Scientist: The target is a DNA-binding protein: MLEYPKEVMKTSELVEMGFPEQMLLNAYRVKGQTFAQKVNPTKRNSPIIFFTKQFEKWREEQQRIENRSIQRGFY

The starting antibody Fv, numbered sequentially along each chain, is: VH: EVQLVQSGAEVKKPGSSVKVSCKASGGNFSDSIISWVRQAPGQGLEWMGVIDPLVDTTDYAQKFQGRVTITADESTSTAYMELSSLRSEDTAVYYCARDDQDGWYWFIAYWGQGTLVTVSS VL: NFMLTQPHSVSESPGKTVTISCTRSSGSISSGNVQWYQQRPGSAPTTVIYRDNKRLSGVPDRFSGSIDSSSNSASLTISGLKTEDEADYYCQSNEEFQRPAVFGGGTKLTVL

Backbone model:
Amino acid sequence: MLEYPKEVMKTSELVEMGFPEQMLLNAYRVKGQTFAQKVNPTKRNSPIIFFTKQFEKWREEQQRIENRSIQRGFY
Amino acid sequence: EVQLVQSGAEVKKPGSSVKVSCKASGGNFSDSIISWVRQAPGQGLEWMGVIDPLVDTTDYAQKFQGRVTITADESTSTAYMELSSLRSEDTAVYYCARDDQDGWYWFIAYWGQGTLVTVSS
Amino acid sequence: NFMLTQPHSVSESPGKTVTISCTRSSGSISSGNVQWYQQRPGSAPTTVIYRDNKRLSGVPDRFSGSIDSSSNSASLTISGLKTEDEADYYCQSNEEFQRPAVFGGGTKLTVL
Repeated sequence: MLEYPKEVMKTSELVEMGFPEQMLLNAYRVKGQTFAQKVNPTKRNSPIIFFTKQFEKWREEQQRIENRSIQRGFY
Repeated sequence: EVQLVQSGAEVKKPGSSVKVSCKASGGNFSDSIISWVRQAPGQGLEWMGVIDPLVDTTDYAQKFQGRVTITADESTSTAYMELSSLRSEDTAVYYCARDDQDGWYWFIAYWGQGTLVTVSS
Repeated sequence: NFMLTQPHSVSESPGKTVTISCTRSSGSISSGNVQWYQQRPGSAPTTVIYRDNKRLSGVPDRFSGSIDSSSNSASLTISGLKTEDEADYYCQSNEEFQRPAVFGGGTKLTVL
């Protein structure tokens, strides 16, 4: 579980932490996600912000899903 | 069912520009990620670039940086690829392709029919 | 960046099994996802395999994909070969999470 310096962080701030930018953009595009949104939804180039507690919870869940899928595939 | 229909074949002179259109039907265009891939006669597939309108990004292969511009018009569900300063080596079939999603991973899933661009004097 | 190397051609008889390799030059094959495309003569490519081993809807289960980390390669395996499988096959991969796509040089499959 990662610790984040802020509860709300922009994509650029998460990149400074070491997240690949394209990973964050891919996560934003996941249908039904609730951890990221545009600051101004009416602007195409609006900054994207992440709610870091929700994002970290989602990240951990994706790792659990991938681990189960890999284990099934080897059986 | 997703379909991609491209504009017709073009013959161009060296030094000019070409703009190929790719009209999408089926699915939701606002969620579409559109890649452009070309194939010179008798050669393999070559990735040119991609547009993601939802997050307002474009990426281009370094080979084409500065000569290619990829755009999208959501109101007409159409993507465009423009290649400038054409040379004979740009003679190729140009494909648009639509990505699909598996979780947070993306892959080219659906291909347009291709557009032949011939560059000759 | 990396390159993907495929054999130029492979051939096999109807009903048999063929495997087409795709070897990554640098970095791990496992750090990206591998796709496979079929292109019949005169036609646009079609997607067969995505994310290493998953078939696109409508692709027969005799097409399968795999990864071998020890040889740093991916493979497309086609069992029960049919004459309609005669085509060019391309692999594609990426750096983890990155968009720029790298294609292999392509493999011509002949079904004799």

Colleague: Every structure and effect on binding here is a model's prediction, presumably a reasonable guess but not a measurement.

Scientist: What does light F97V do?

Colleague: It is predicted to diminish binding, so the starting design remains the incumbent. Light F97 rests against target Q22 and M23, which the shorter valine may struggle to reach, though the model cannot place this design reliably.

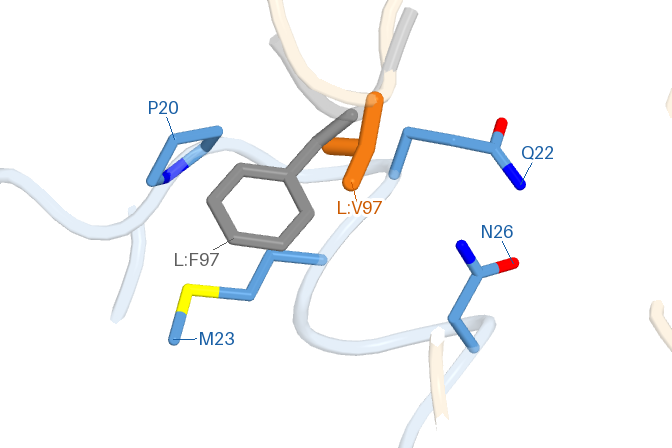
Light F97V near target P20, Q22 and M23, with the old side chain gray, the new orange and target residues blue. Only one of the repeated predictions is pictured each time, with dashes for its possible hydrogen bonds; the text follows the consensus of the predictions, so the two can differ.

Scientist: How about heavy S30V and D52L with light R51Y?

Colleague: A large predicted loss. Heavy S30 only grazes target R29, but heavy D52 forms a salt bridge with it, as light R51 does with target E66. Removing those charges plausibly hurts, although the new pose is uncertain and no replacement is isolated.

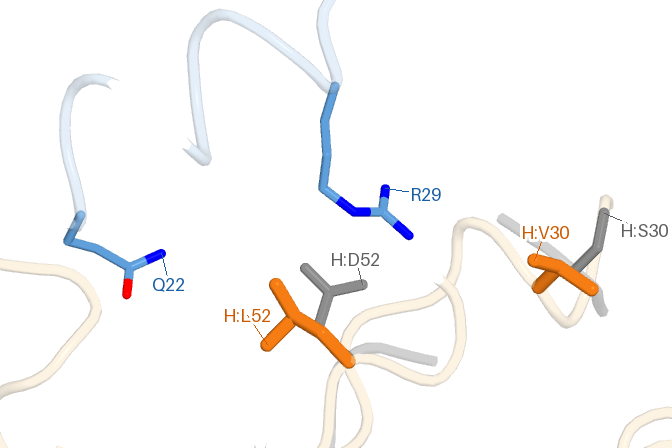
Heavy D52L and S30V, overlaid on the incumbent's pose, with target Q22 and R29.

Scientist: And heavy Y105I?

Colleague: Predicted binding is about level, and the incumbent stays. Neither side chain holds steadily to the target. Nearby contacts reshuffle: a backbone hydrogen bond to target N26, for instance, passes from heavy W104 to light F97.

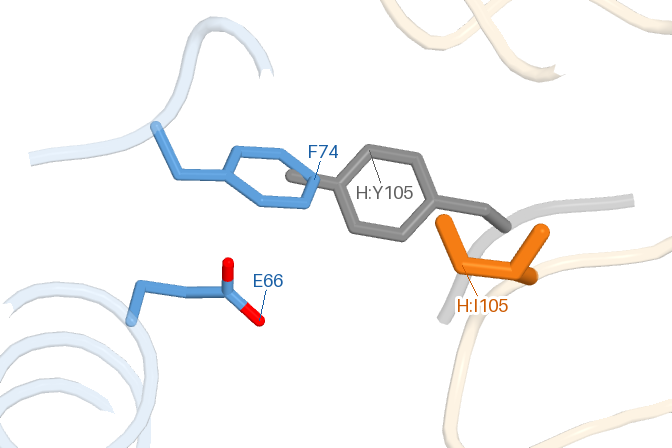
Heavy Y105I with target E66 and F74.

Scientist: What about heavy Q101V?

Colleague: No appreciable predicted change, so it is not kept. Glutamine skims target R29, V30 and K31, while valine sits against N26, R29 and V30. The pose shifts, bringing heavy W104 onto target F55 but taking heavy V55 off target Y28; such trades may cancel.

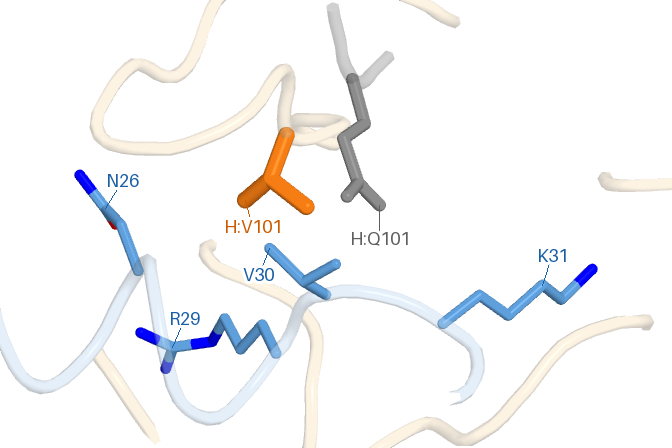
Heavy Q101V beside target N26, R29, V30 and K31.

Scientist: Suppose a design combines heavy P53L, D56G and W106S.

Colleague: That is a large predicted gain, and it becomes the incumbent. Locally, contact dwindles: heavy position 53 loses its faint touch on target R44, position 56 stops pressing on target R44 and N45, and position 106 leaves target R29 and only brushes N26. But the binder resettles, with heavy L54 against target L25 and I48, and heavy Q101 against target N26. The new fit may explain the result.

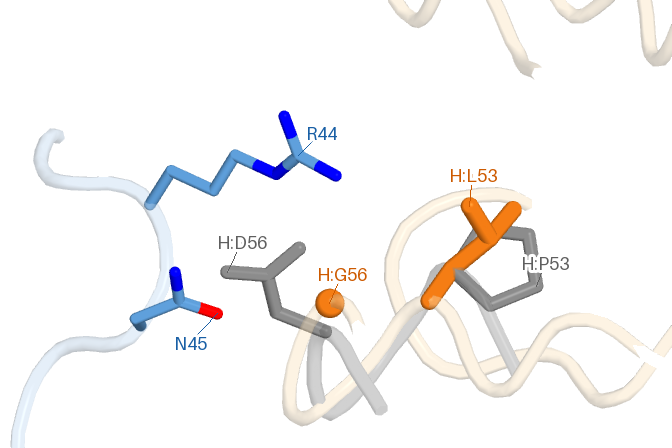
Heavy D56G and P53L near target R44 and N45.

Scientist: From there, what does heavy G56D do?

Colleague: It is predicted to boost binding, giving a new incumbent. Glycine hardly reaches target N45, whereas the restored aspartate forms a salt bridge with the positive target R44. The previous gain therefore probably comes from heavy P53L, W106S or both, which carry forward.

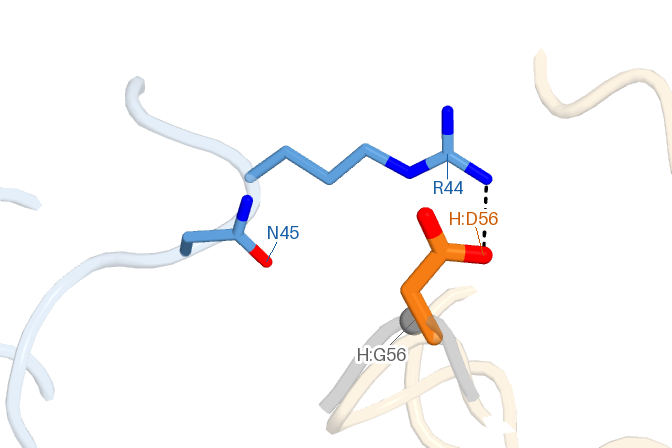
Heavy G56D with target R44 and N45.

Scientist: How does heavy Q101W fare?

Colleague: By the model, it is much less likely to bind. Glutamine lies against target N26 and R29; tryptophan keeps only R29, and heavy W104 loses target A27. Since valine is tolerated in the starting design, bulk may be the trouble.

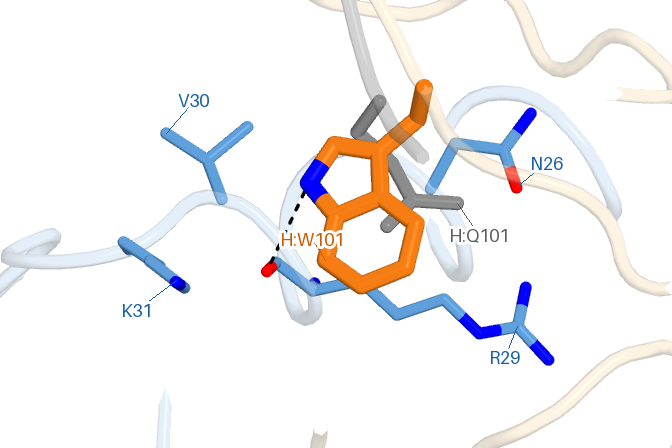
Heavy Q101W near target N26, R29, V30 and K31.

Scientist: And heavy I33Y, V55L and G103H together?

Colleague: They are predicted to diminish binding sharply. Tyrosine keeps isoleucine's contact with target R29 and adds hydrogen bonds to Q22, N26 and R29. Leucine stays on target L25, and histidine presses on target W58 and Q62, which glycine only grazes. However, heavy W104 loses target F19 and F55, which may outweigh the additions.

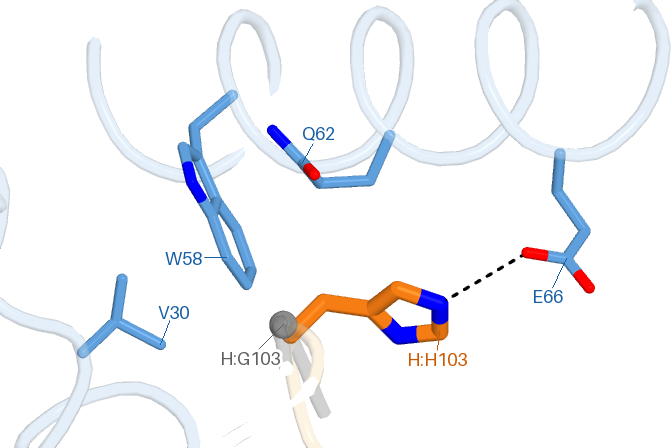
Heavy G103H with target V30, W58, Q62 and E66.

Scientist: What happens with heavy W104L?

Colleague: A predicted loss. Tryptophan nestles among target F19, M23, A27, F55, W58 and R59. Leucine retains the backbone hydrogen bond to target N26 but misses F19, F55 and R59, suggesting it is too small for this largely hydrophobic pocket.

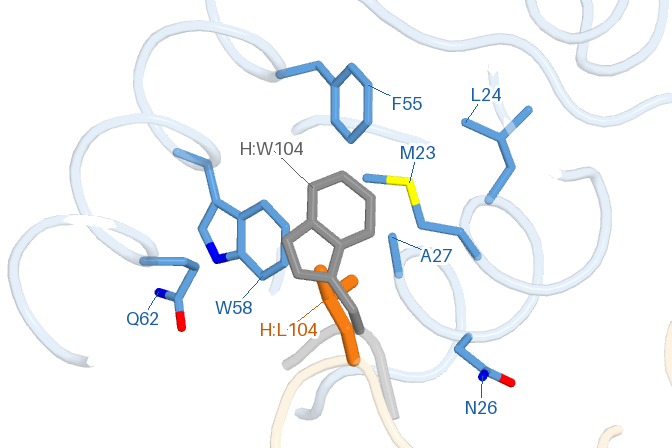
Heavy W104L among target M23, N26, A27, F55 and W58.

Scientist: Take heavy G103E with light F97Y and R99I.

Colleague: The predicted loss is large. Unlike glycine, glutamate leans on target Q62 and brings a negative charge near target E66, probably causing repulsion. Light Y97 keeps target P20 and M23 but loses Q22, which light I99 contacts more fully than arginine does. Any of these replacements could contribute.

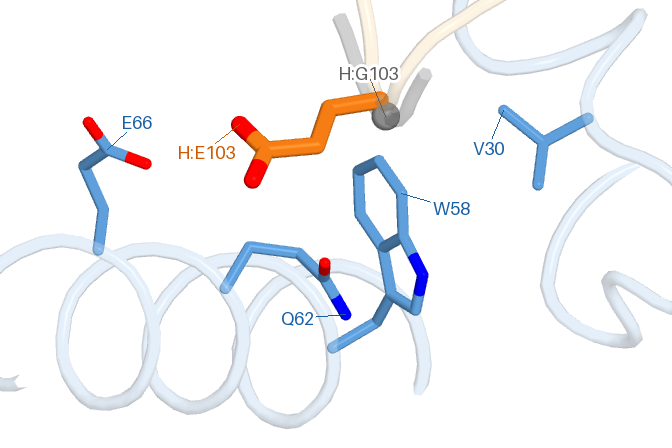
Heavy G103E beside target W58, Q62 and E66.

Scientist: What about heavy W104Y?

Colleague: The model makes it less likely to bind. Tyrosine keeps the backbone bond to target N26 and reaches Q62, but gives up F19, A27 and F55. Like leucine, it apparently cannot fill the space that tryptophan's fused rings occupy.

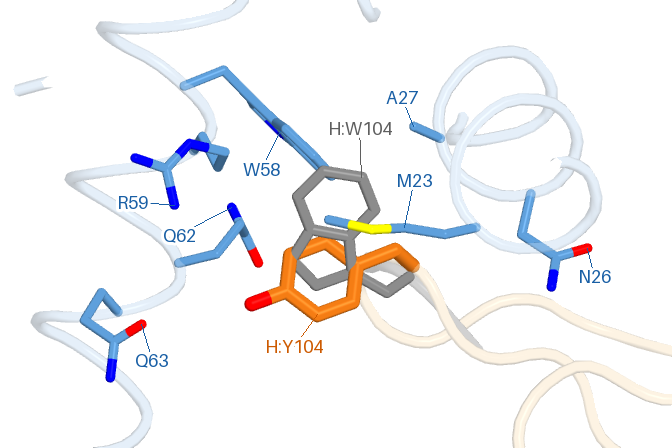
Heavy W104Y among target M23, W58, R59 and Q62.

Scientist: And heavy V55L, D56T and S106M?

Colleague: This design is predicted to diminish binding greatly. Leucine still meets target L25, while threonine touches target R44 without aspartate's salt bridge. Methionine lies on target N26 and R29, where serine only skims N26, and heavy L54 and W104 lose target I48 and F19, respectively. Both lost charge and added bulk are plausible causes.

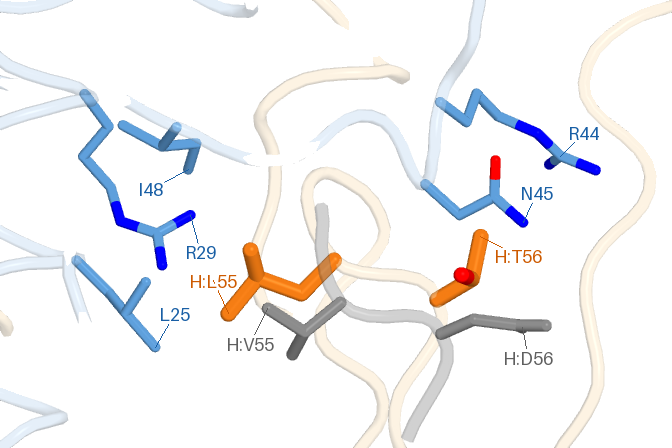
Heavy V55L and D56T near target L25, R44 and I48.

Scientist: What does heavy L54E do?

Colleague: It brings a large predicted loss. Leucine fits against target L25, Y28, R29 and I48. Of those, glutamate keeps only Y28, hydrogen-bonding to it and adding a backbone bond to target K38. Heavy W104 also loses target F19 and F55. A charged group seems poorly suited to leucine's mostly nonpolar surroundings.

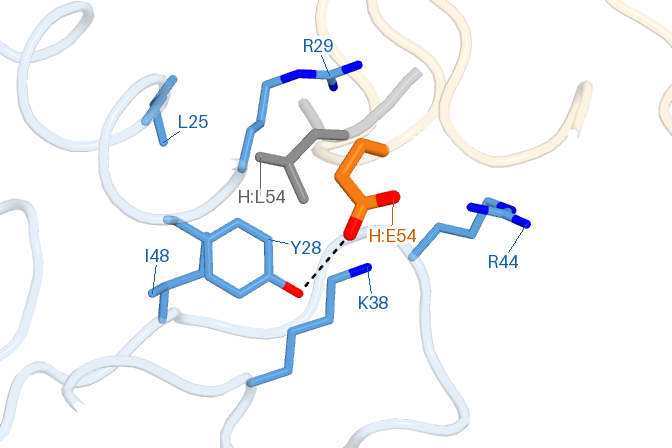
Heavy L54E with target L25, Y28, K38 and I48.

Scientist: Consider heavy Y105F and S106I with light R51S.

Colleague: That design is far less likely to bind, by the model. Phenylalanine loses tyrosine's faint touch on target N26, while isoleucine contacts N26 more fully than serine. Light S51 forfeits the salt bridge to target E66. The pose moves and heavy W104 leaves target F19 and F55, so several causes are possible.

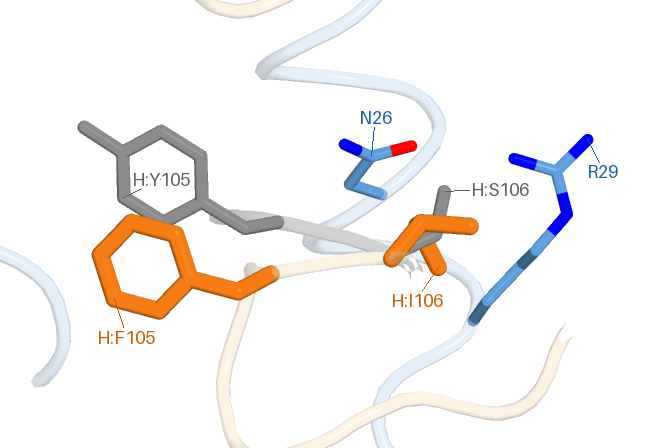
Heavy S106I and Y105F near target N26 and R29.

Scientist: How about heavy V55I and Y105N with light R99Q?

Colleague: A predicted loss. Heavy position 55 still meets target L25, heavy position 105 still grazes target N26, and light position 99 loses only a marginal contact with target Q22. Heavy D31 gains target Y28 as heavy W104 loses target A27. These small differences don't clearly explain the outcome.

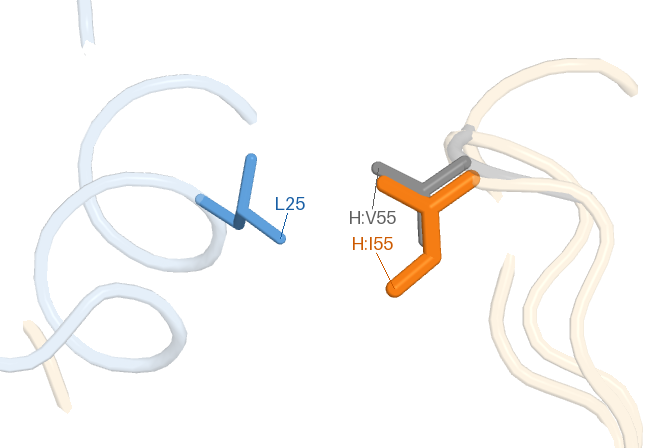
Heavy V55I beside target L25.

Scientist: And heavy D56E and G103L with light F97W?

Colleague: They are predicted to diminish binding steeply. Glutamate preserves the bridge to target R44, and light W97 keeps target P20, Q22 and M23. Leucine, like glycine, makes only glancing contacts, but heavy W104 loses target F19, F55 and R59. A side chain at heavy position 103 might disturb its neighbor, though that replacement is not isolated.

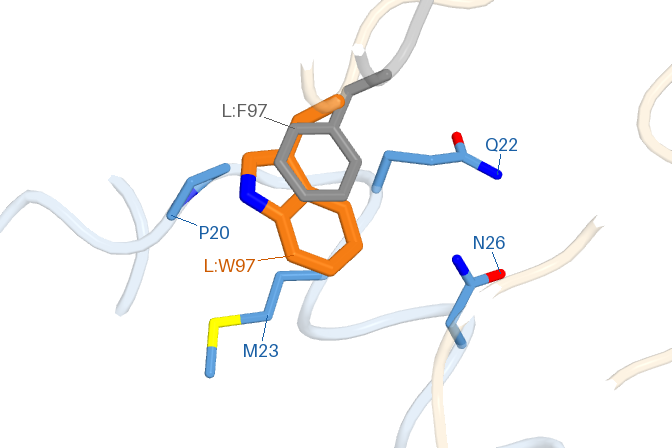
Light F97W with target P20, Q22 and M23.

Scientist: What of heavy Q101E, Y105G and S106W?

Colleague: A large predicted loss, leaving the incumbent in place. Heavy Q101 rests on target N26 and R29, while heavy Y105 and S106 skim N26. The replacements yield no dependable pose, so contacts cannot tell us why.

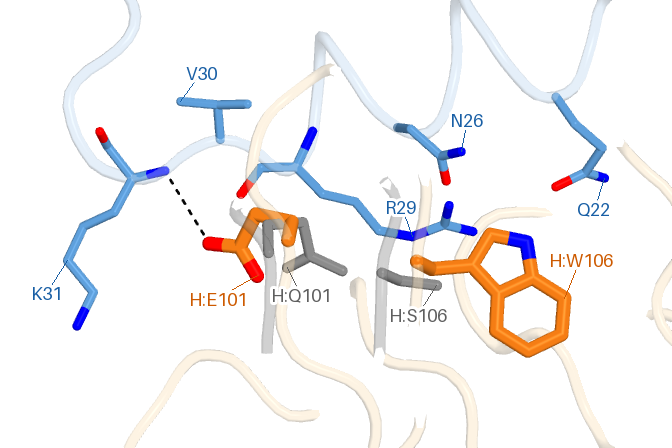
Heavy Q101E and S106W with target Q22, N26 and R29.

Scientist: Which design ranks highest overall?

Colleague: The one carrying heavy P53L and W106S, with heavy D56 restored. Its interface is confidently modelled, and it is predicted to be far more likely to bind than the start: VH: EVQLVQSGAEVKKPGSSVKVSCKASGGNFSDSIISWVRQAPGQGLEWMGVIDLLVDTTDYAQKFQGRVTITADESTSTAYMELSSLRSEDTAVYYCARDDQDGWYSFIAYWGQGTLVTVSS VL: NFMLTQPHSVSESPGKTVTISCTRSSGSISSGNVQWYQQRPGSAPTTVIYRDNKRLSGVPDRFSGSIDSSSNSASLTISGLKTEDEADYYCQSNEEFQRPAVFGGGTKLTVL

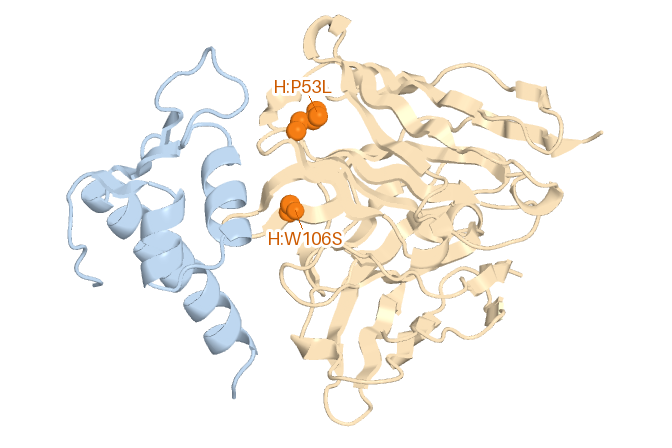
The whole final complex, with the target pale blue, the binder pale orange and side chains differing from the start as orange spheres.

Scientist: So what does this target want from a binder?

Colleague: The predictions favor hydrophobic anchors: tryptophan at heavy 104 in the pocket around target F19, F55 and W58, leucine at heavy 54 against target L25, Y28 and I48, and phenylalanine at light 97 on target P20, Q22 and M23. Around them they favor complementary charges, with heavy D52 facing target R29, heavy D56 and E74 facing target R44, and light R51 facing target E66. Heavy D31, I33 and Q101 also surround target R29.

They lean toward leucine at heavy 53 and small residues at heavy 103 and 106, though only combined replacements support that. They disfavor a smaller side chain at heavy 104, valine at light 97, glutamate at heavy 54, tryptophan at heavy 101, and added contacts that come at the expense of heavy W104's fit.